Interviewer: The starting design is a nanobody with this sequence: QVQLVESGGGLVQAGGSLRLSCAVSGRIFRILQMGWFRQAPGKEREFVATIWWSDGSTLYADSVKGRFTISRDTAKNMVFLQMNSLKIEDTALYYCAVAAIIEGDSDSRRVLASYWGQGTQVTVSS

Its target is a Nudix hydrolase domain-containing protein from the Parcubacteria group: MVERKNCKRIVVIAAITPEKEIILEKIFRVPFKDYIIELPAGLMDIEGESEESAAKRELLEETGYAIDEMLFLDAGPFNTGLLKDELAIYLGLNARKIKEPELESSEDLTVIKVPLKNLLNFLATSRLKHDIKIPAVLAHLAARGLFI

This is the structural model for those sequences.
Amino acid sequence: MVERKNCKRIVVIAAITPEKEIILEKIFRVPFKDYIIELPAGLMDIEGESEESAAKRELLEETGYAIDEMLFLDAGPFNTGLLKDELAIYLGLNARKIKEPELESSEDLTVIKVPLKNLLNFLATSRLKHDIKIPAVLAHLAARGLFI
Amino acid sequence: QVQLVESGGGLVQAGGSLRLSCAVSGRIFRILQMGWFRQAPGKEREFVATIWWSDGSTLYADSVKGRFTISRDTAKNMVFLQMNSLKIEDTALYYCAVAAIIEGDSDSRRVLASYWGQGTQVTVSS
């Protein structure tokens, strides 16, 4: 049966506002001793939950944003030398903030919004490192349908 | 399947105008964005203009700003490119493109897909 998701599956969300901004996170990562720019993400740790439902839930909890539409972009492993875990990347459209984030006390995370047209320049000129999935999302948008 | 049909290309003198049209047909759940690209002989395809379907917001390549205008007719699923003050450098094969949500073959998973037309030739003479 291939319809059920592995509980070690990670959902990653590229959420886009009506103003064509992508929602990113500035999050403190202990191994790097610094903040990293990342996409919202979380584990699929609820039995029976679909990837779409998990993506909406994680985005809302981490950022306070709700999404009208989730579109599948890609899925696969991300650390094949070390982990069997896989992730799925979703594009969320018409993201809007409906509440404040529900962060755990151990989380140091700030939501930032970046216009899509400025995203590559923002990443290139930022002092902070960024998760490589962010430019990968832009490549998927270019290849699969959103023209920037 | 999804088909895009461009029209309105042709031969025009420098300084003149042309209006390109593109109609989209086929199984589409929703159009997100349409746009125009062009390719001159021996050159890479380049972006010209795009328009978001929901709110009509636009983006233009620097080389065409102020001269070209993209517009849409949401009722007819059409996009247009009004090209004014044409230059010899605008000579190219112009492609229409759509970014759309379609339903996949299995279990109604919705995915982002893009489709391209065959192109319409614009030739600007001196």

How does the nanobody sit?

Designer: Every structure and binding effect here is a computer prediction, not a measurement. Numbering is sequential along each chain, without an antibody scheme.

The binder cups the target's C-terminal tail, with Q33, F37, A97 and A99 around target F147, and L32, W52, A99 and L112 against target L146. In CDR3, I101 and R109 lie on a target strand at L71 and F72. Salt bridges join binder R30, D55 and R109 to target E69, K20 and E51, respectively. This is our first template, meaning the best design so far, from which each variant is made and against which it is judged.

Interviewer: What does R110->V do in the binder's CDR3?

Designer: R110 only grazes target L71 and F72. The variant ranks worse, and no reliable pose emerges for it. Such faint contacts don't explain the loss, though the arginine's length or charge may matter.

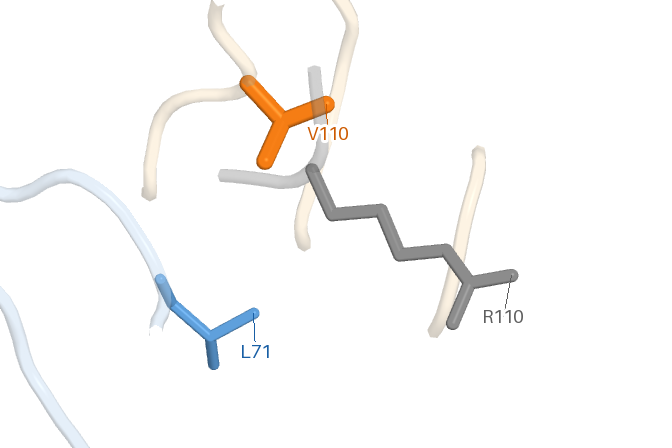
R110->V beside target L71, with the old side chain gray, the new one orange and target residues blue. Each close-up shows one of several predicted models, with close polar atoms joined by dashes; the text counts only contacts that most of the models share.

Interviewer: And R110->N?

Designer: This trades the same arginine, at the edge of target L71 and F72, for a short amide. It also scores below the template, with an uncertain placement. Polarity alone seems no substitute for arginine, so R110 stays.

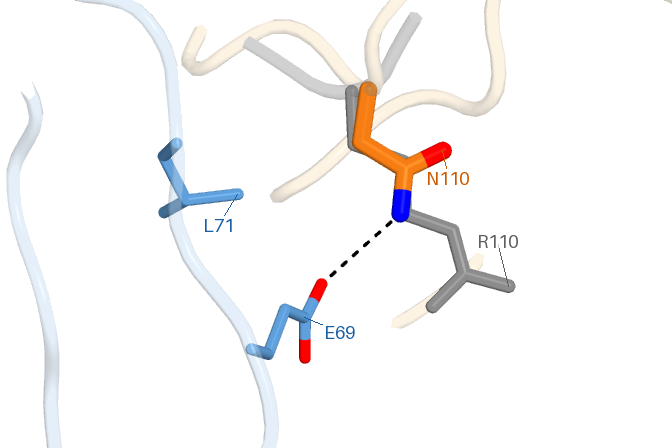
R110->N with target E69 and L71.

Interviewer: What about S114->H, near the end of CDR3?

Designer: S114 makes a backbone-to-backbone hydrogen bond with target R144. The replacement is predicted to be harmful. Its contacts can't be read with confidence, but histidine may be too bulky so close to the end of the target's helix.

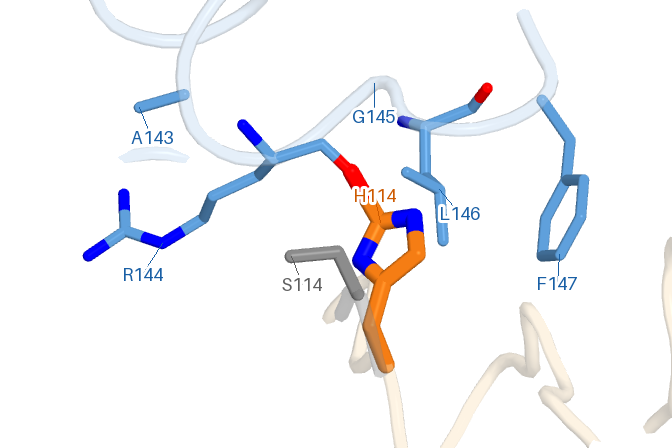
S114->H alongside target A143 through F147.

Interviewer: How does D107->S fare in the same loop?

Designer: D107 has no lasting contact with the target. Even so, the variant is predicted to bind worse and has no dependable pose. The contacts offer no explanation; perhaps the aspartate helps shape CDR3.

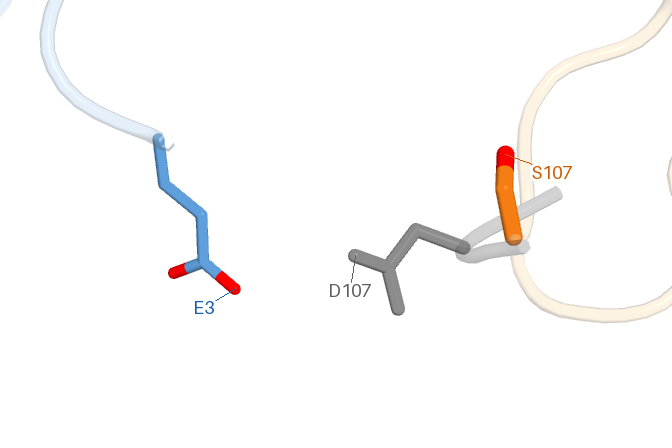
D107->S laid onto the earlier design's pose, with target E3.

Interviewer: Suppose L32->I and L112->I come together?

Designer: L32 in CDR1 rests on target L93 and L146, and L112 in CDR3 on target R144 and L146. The pair ranks better and becomes the template.

I32 keeps the same partners, while I112 lies against target L71 and R144 and makes a backbone hydrogen bond to R144. Binder F47 now meets target F147, and binder W52 reaches target I148. Binder D55, A97 and A99 give up their links to target K20, F147 and G145, respectively. Isoleucine branches nearer the backbone than leucine and may seat the loops better on this hydrophobic patch, but neither replacement can be credited alone.

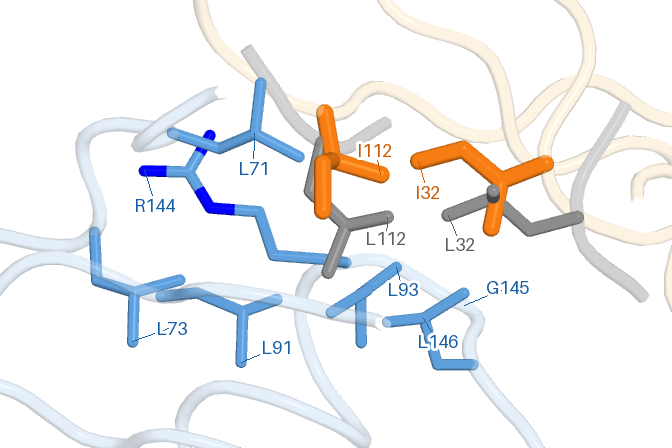
L32->I and L112->I among target L71, L93, R144 and L146.

Interviewer: What happens with R109->P?

Designer: R109 pairs with target E51 and leans on F72, although it sits near the like charge of target R9. Proline scores far below the template, leaving no trustworthy pose. It cannot form the salt bridge and may also bend CDR3 unfavorably.

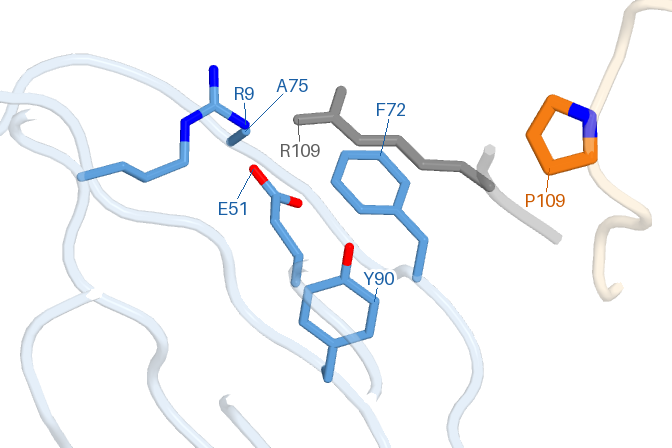
R109->P with target R9, E51, F72, A75 and Y90.

Interviewer: And a proline further along, S114->P?

Designer: In this template, S114 merely brushes target A143, R144 and G145. The replacement is predicted to be helpful and is carried forward. P114 presses against target R144, and binder A99 gains contact with target G145 and L146. The compact ring may steady the loop and fit where the larger histidine apparently does not.

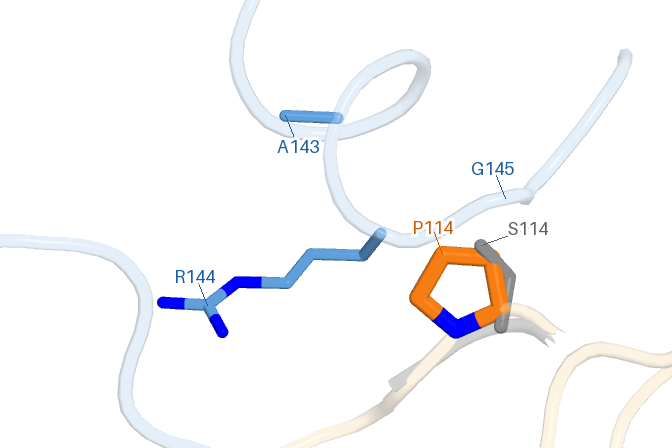
S114->P next to target A143, R144 and G145.

Interviewer: What comes of I32->M with V111->Y?

Designer: I32 sits on target L93 and L146, and V111 in CDR3 on target F72. This variant ranks worse. M32 touches target L71 and L93 but leaves L146, while Y111 stays on F72. Binder W52 gains target L93, and binder A99 loses target G145. The longer side chains may disturb the fit around the tail, though their effects can't be separated.

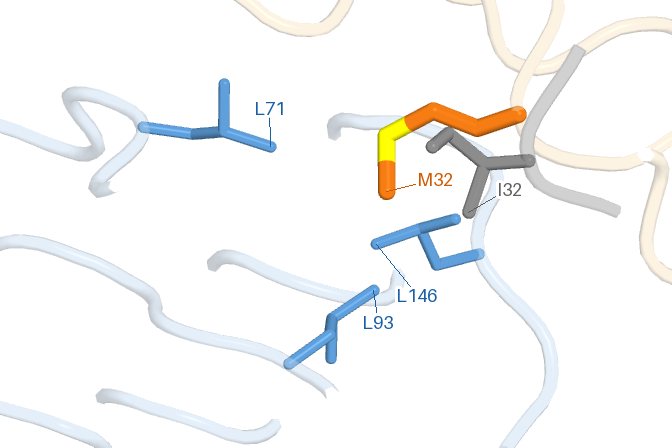
I32->M with target L71, L93 and L146.

Interviewer: How about D55->S in CDR2?

Designer: D55 now makes only glancing contact with target P18 and K20. Yet the variant is predicted to bind far worse, and its position on the target is unresolved. Since D55 pairs with K20 in the starting design, a negative charge near that lysine may count even without a steady salt bridge.

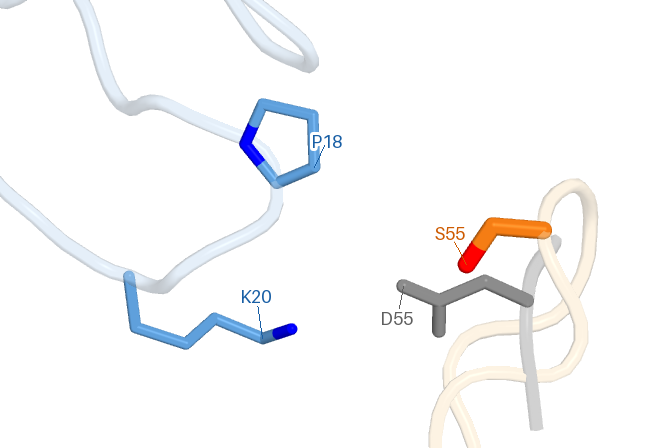
D55->S near target P18 and K20.

Interviewer: What does A99->I do?

Designer: A99, early in CDR3, nestles against target G145 and L146. Isoleucine ranks far worse and yields no convincing pose. The binder probably approaches the tail too closely here to admit a branched side chain.

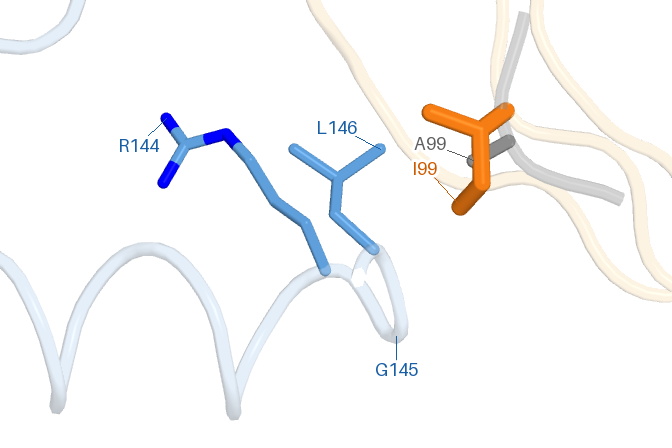
A99->I beside target R144, G145 and L146.

Interviewer: And I32->A together with A113->S?

Designer: I32 contacts target L93 and L146, whereas A113 in CDR3 just skims target R144. The pair scores far below the template. A32 has no stable partner, S113 still skims R144, and binder L59 loses target F147. Lost hydrophobic packing at position 32 is a plausible cause, but the serine may contribute.

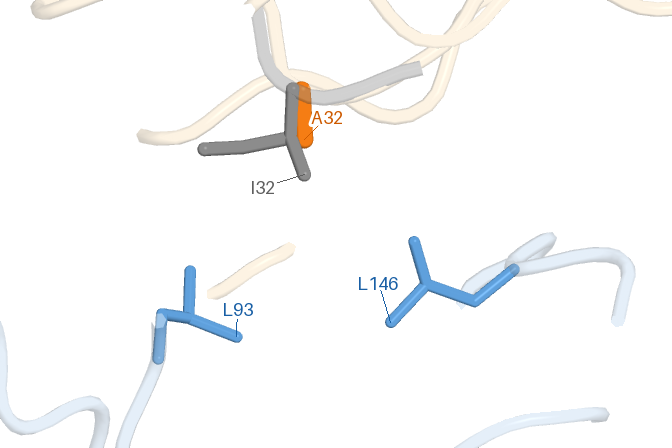
I32->A with target L93 and L146.

Interviewer: What about Q33->Y in CDR1?

Designer: Q33 lies against target F147 and hydrogen-bonds to its backbone. Tyrosine is predicted to be very harmful, and the complex can't be placed reliably. A large, rigid ring probably cannot reproduce the amide's hydrogen bond in that space.

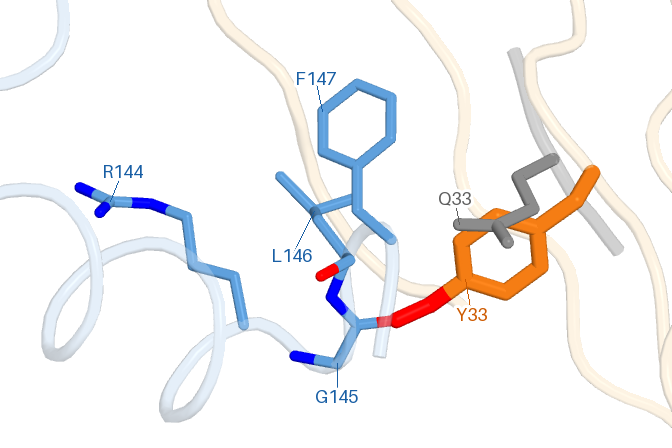
Q33->Y alongside target R144 through F147.

Interviewer: How do R110->L and P114->A fare together?

Designer: In the current template, R110 forms a salt bridge with target E69 and a backbone-to-backbone hydrogen bond with target F72, while P114 rests on target R144. The variant ranks far worse. L110 keeps the backbone bond without the salt bridge, and A114 hardly reaches target R144 and G145. Either loss could matter, consistent with the earlier single replacements at these positions.

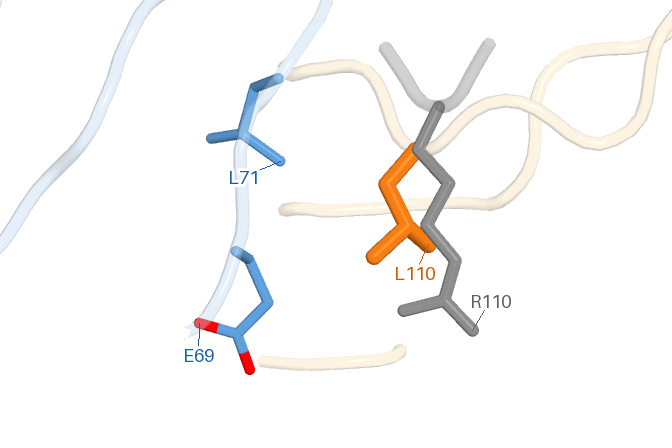
R110->L with target E69 and L71.

Interviewer: What follows from R109->Y?

Designer: R109 still bridges to target E51 and lies on F72. With tyrosine, the design is predicted to bind far worse. Y109 retains the F72 contact but not the salt bridge. Elsewhere, binder D55 pairs with target K20, and binder I112 loses a contact it has in this template with target L146. Taken with the proline result, this suggests the positive charge matters and packing alone is insufficient.

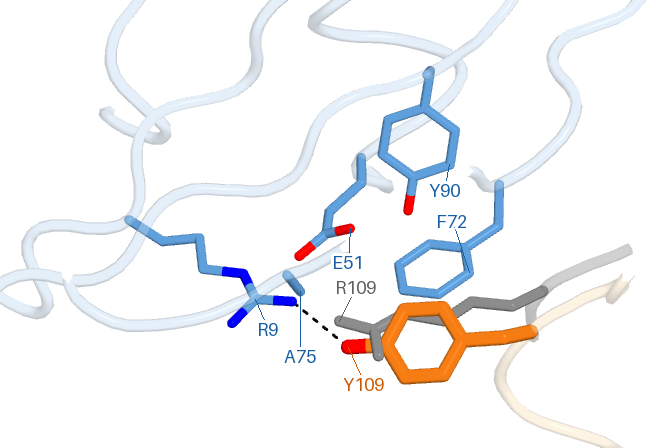
R109->Y among target R9, E51, F72, A75 and Y90.

Interviewer: And Q33->I?

Designer: This removes the glutamine that both touches target F147 and bonds to its backbone. It scores far below the template, without a credible pose. Isoleucine's side chain cannot hydrogen-bond, so this result and the tyrosine one both point to the value of a well-placed amide.

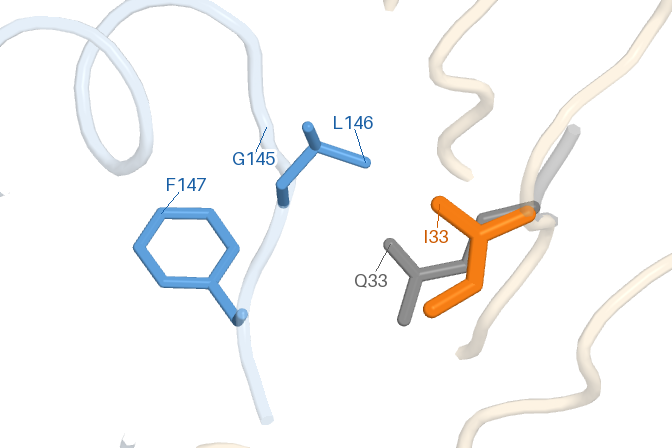
Q33->I beside target G145, L146 and F147.

Interviewer: What if S57->I is combined with I112->L?

Designer: S57 in CDR2 lightly touches target K20, and I112 contacts target L71, R144 and L146. The pair is predicted to be harmless, ranking about the same, so the template is unchanged.

I57 only grazes target P18 and K20. L112 keeps R144 and L146, with a backbone hydrogen bond to R144, but leaves L71. Binder T50 gains target F147, and D55 bridges to target K20. Meanwhile, binder R109 loses its bridge to target E51, and R110 and V111 lose their backbone bond and packing with target F72. The gains in CDR2 may offset the losses in CDR3.

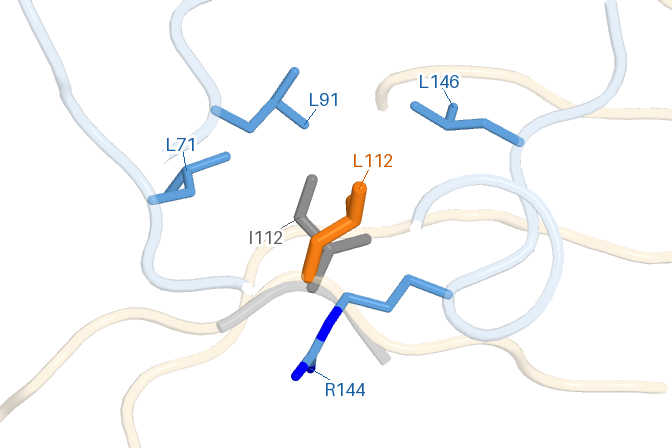
I112->L with target L71, L91, R144 and L146.

Interviewer: What does L59->I do in CDR2?

Designer: L59 lies against target F147 and I148. The variant scores above the template and takes its place. I59 keeps only I148, binder D55 regains its salt bridge with target K20, and binder I112 loses target L146. The new branching may settle CDR2 against the tail's tip. The bridge alone is an incomplete explanation, since it also appears in variants that don't improve.

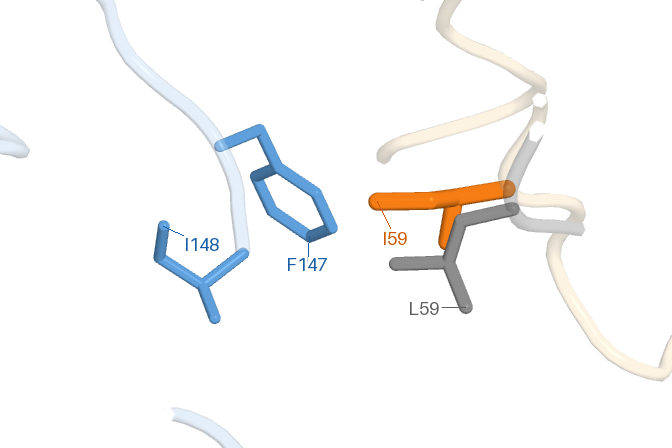
L59->I next to target F147 and I148.

Interviewer: Where does that leave the design?

Designer: That variant is the best overall, carrying L32->I, L59->I, L112->I and S114->P. It ranks far better than the start, and its predicted interface is moderately confident. Its sequence is: QVQLVESGGGLVQAGGSLRLSCAVSGRIFRIIQMGWFRQAPGKEREFVATIWWSDGSTIYADSVKGRFTISRDTAKNMVFLQMNSLKIEDTALYYCAVAAIIEGDSDSRRVIAPYWGQGTQVTVSS

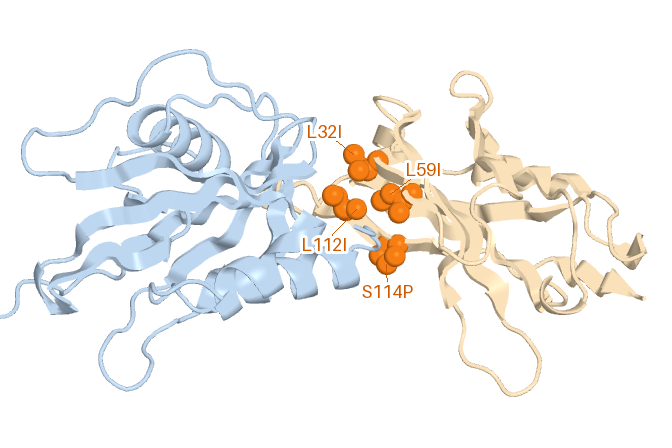
The whole final complex, with the target pale blue, the binder pale orange and side chains that differ from the start as orange spheres.

Interviewer: So what does this target want from a binder?

Designer: The predictions favor a snug, largely hydrophobic cradle for the target's tail. Binder I32 covers target L93 and L146, binder F47 and T50 meet F147, and binder W52 and I59 meet I148. Within that cradle, they favor a small alanine at 99 and a glutamine at 33 that can bond to the tail's backbone. In CDR3, I101, V111 and I112 cover target L71 and F72, while I112 and a compact proline at 114 rest on target R144.

Around this core, they favor complementary charges: binder R109 for target E51, R110 for target E69, and D55 for target K20. Binder R30 also pairs with E69, though no variant probes it.

They argue against neutralizing 55, 109 or 110, adding bulk at 99, swapping the amide at 33 for tyrosine or isoleucine, and putting histidine at 114. Shrinking or lengthening 32 looks risky too, though that evidence comes from paired replacements. Even D107, with no steady contact, appears worth keeping. The predicted gains come from modest changes of shape that leave the charged residues in place.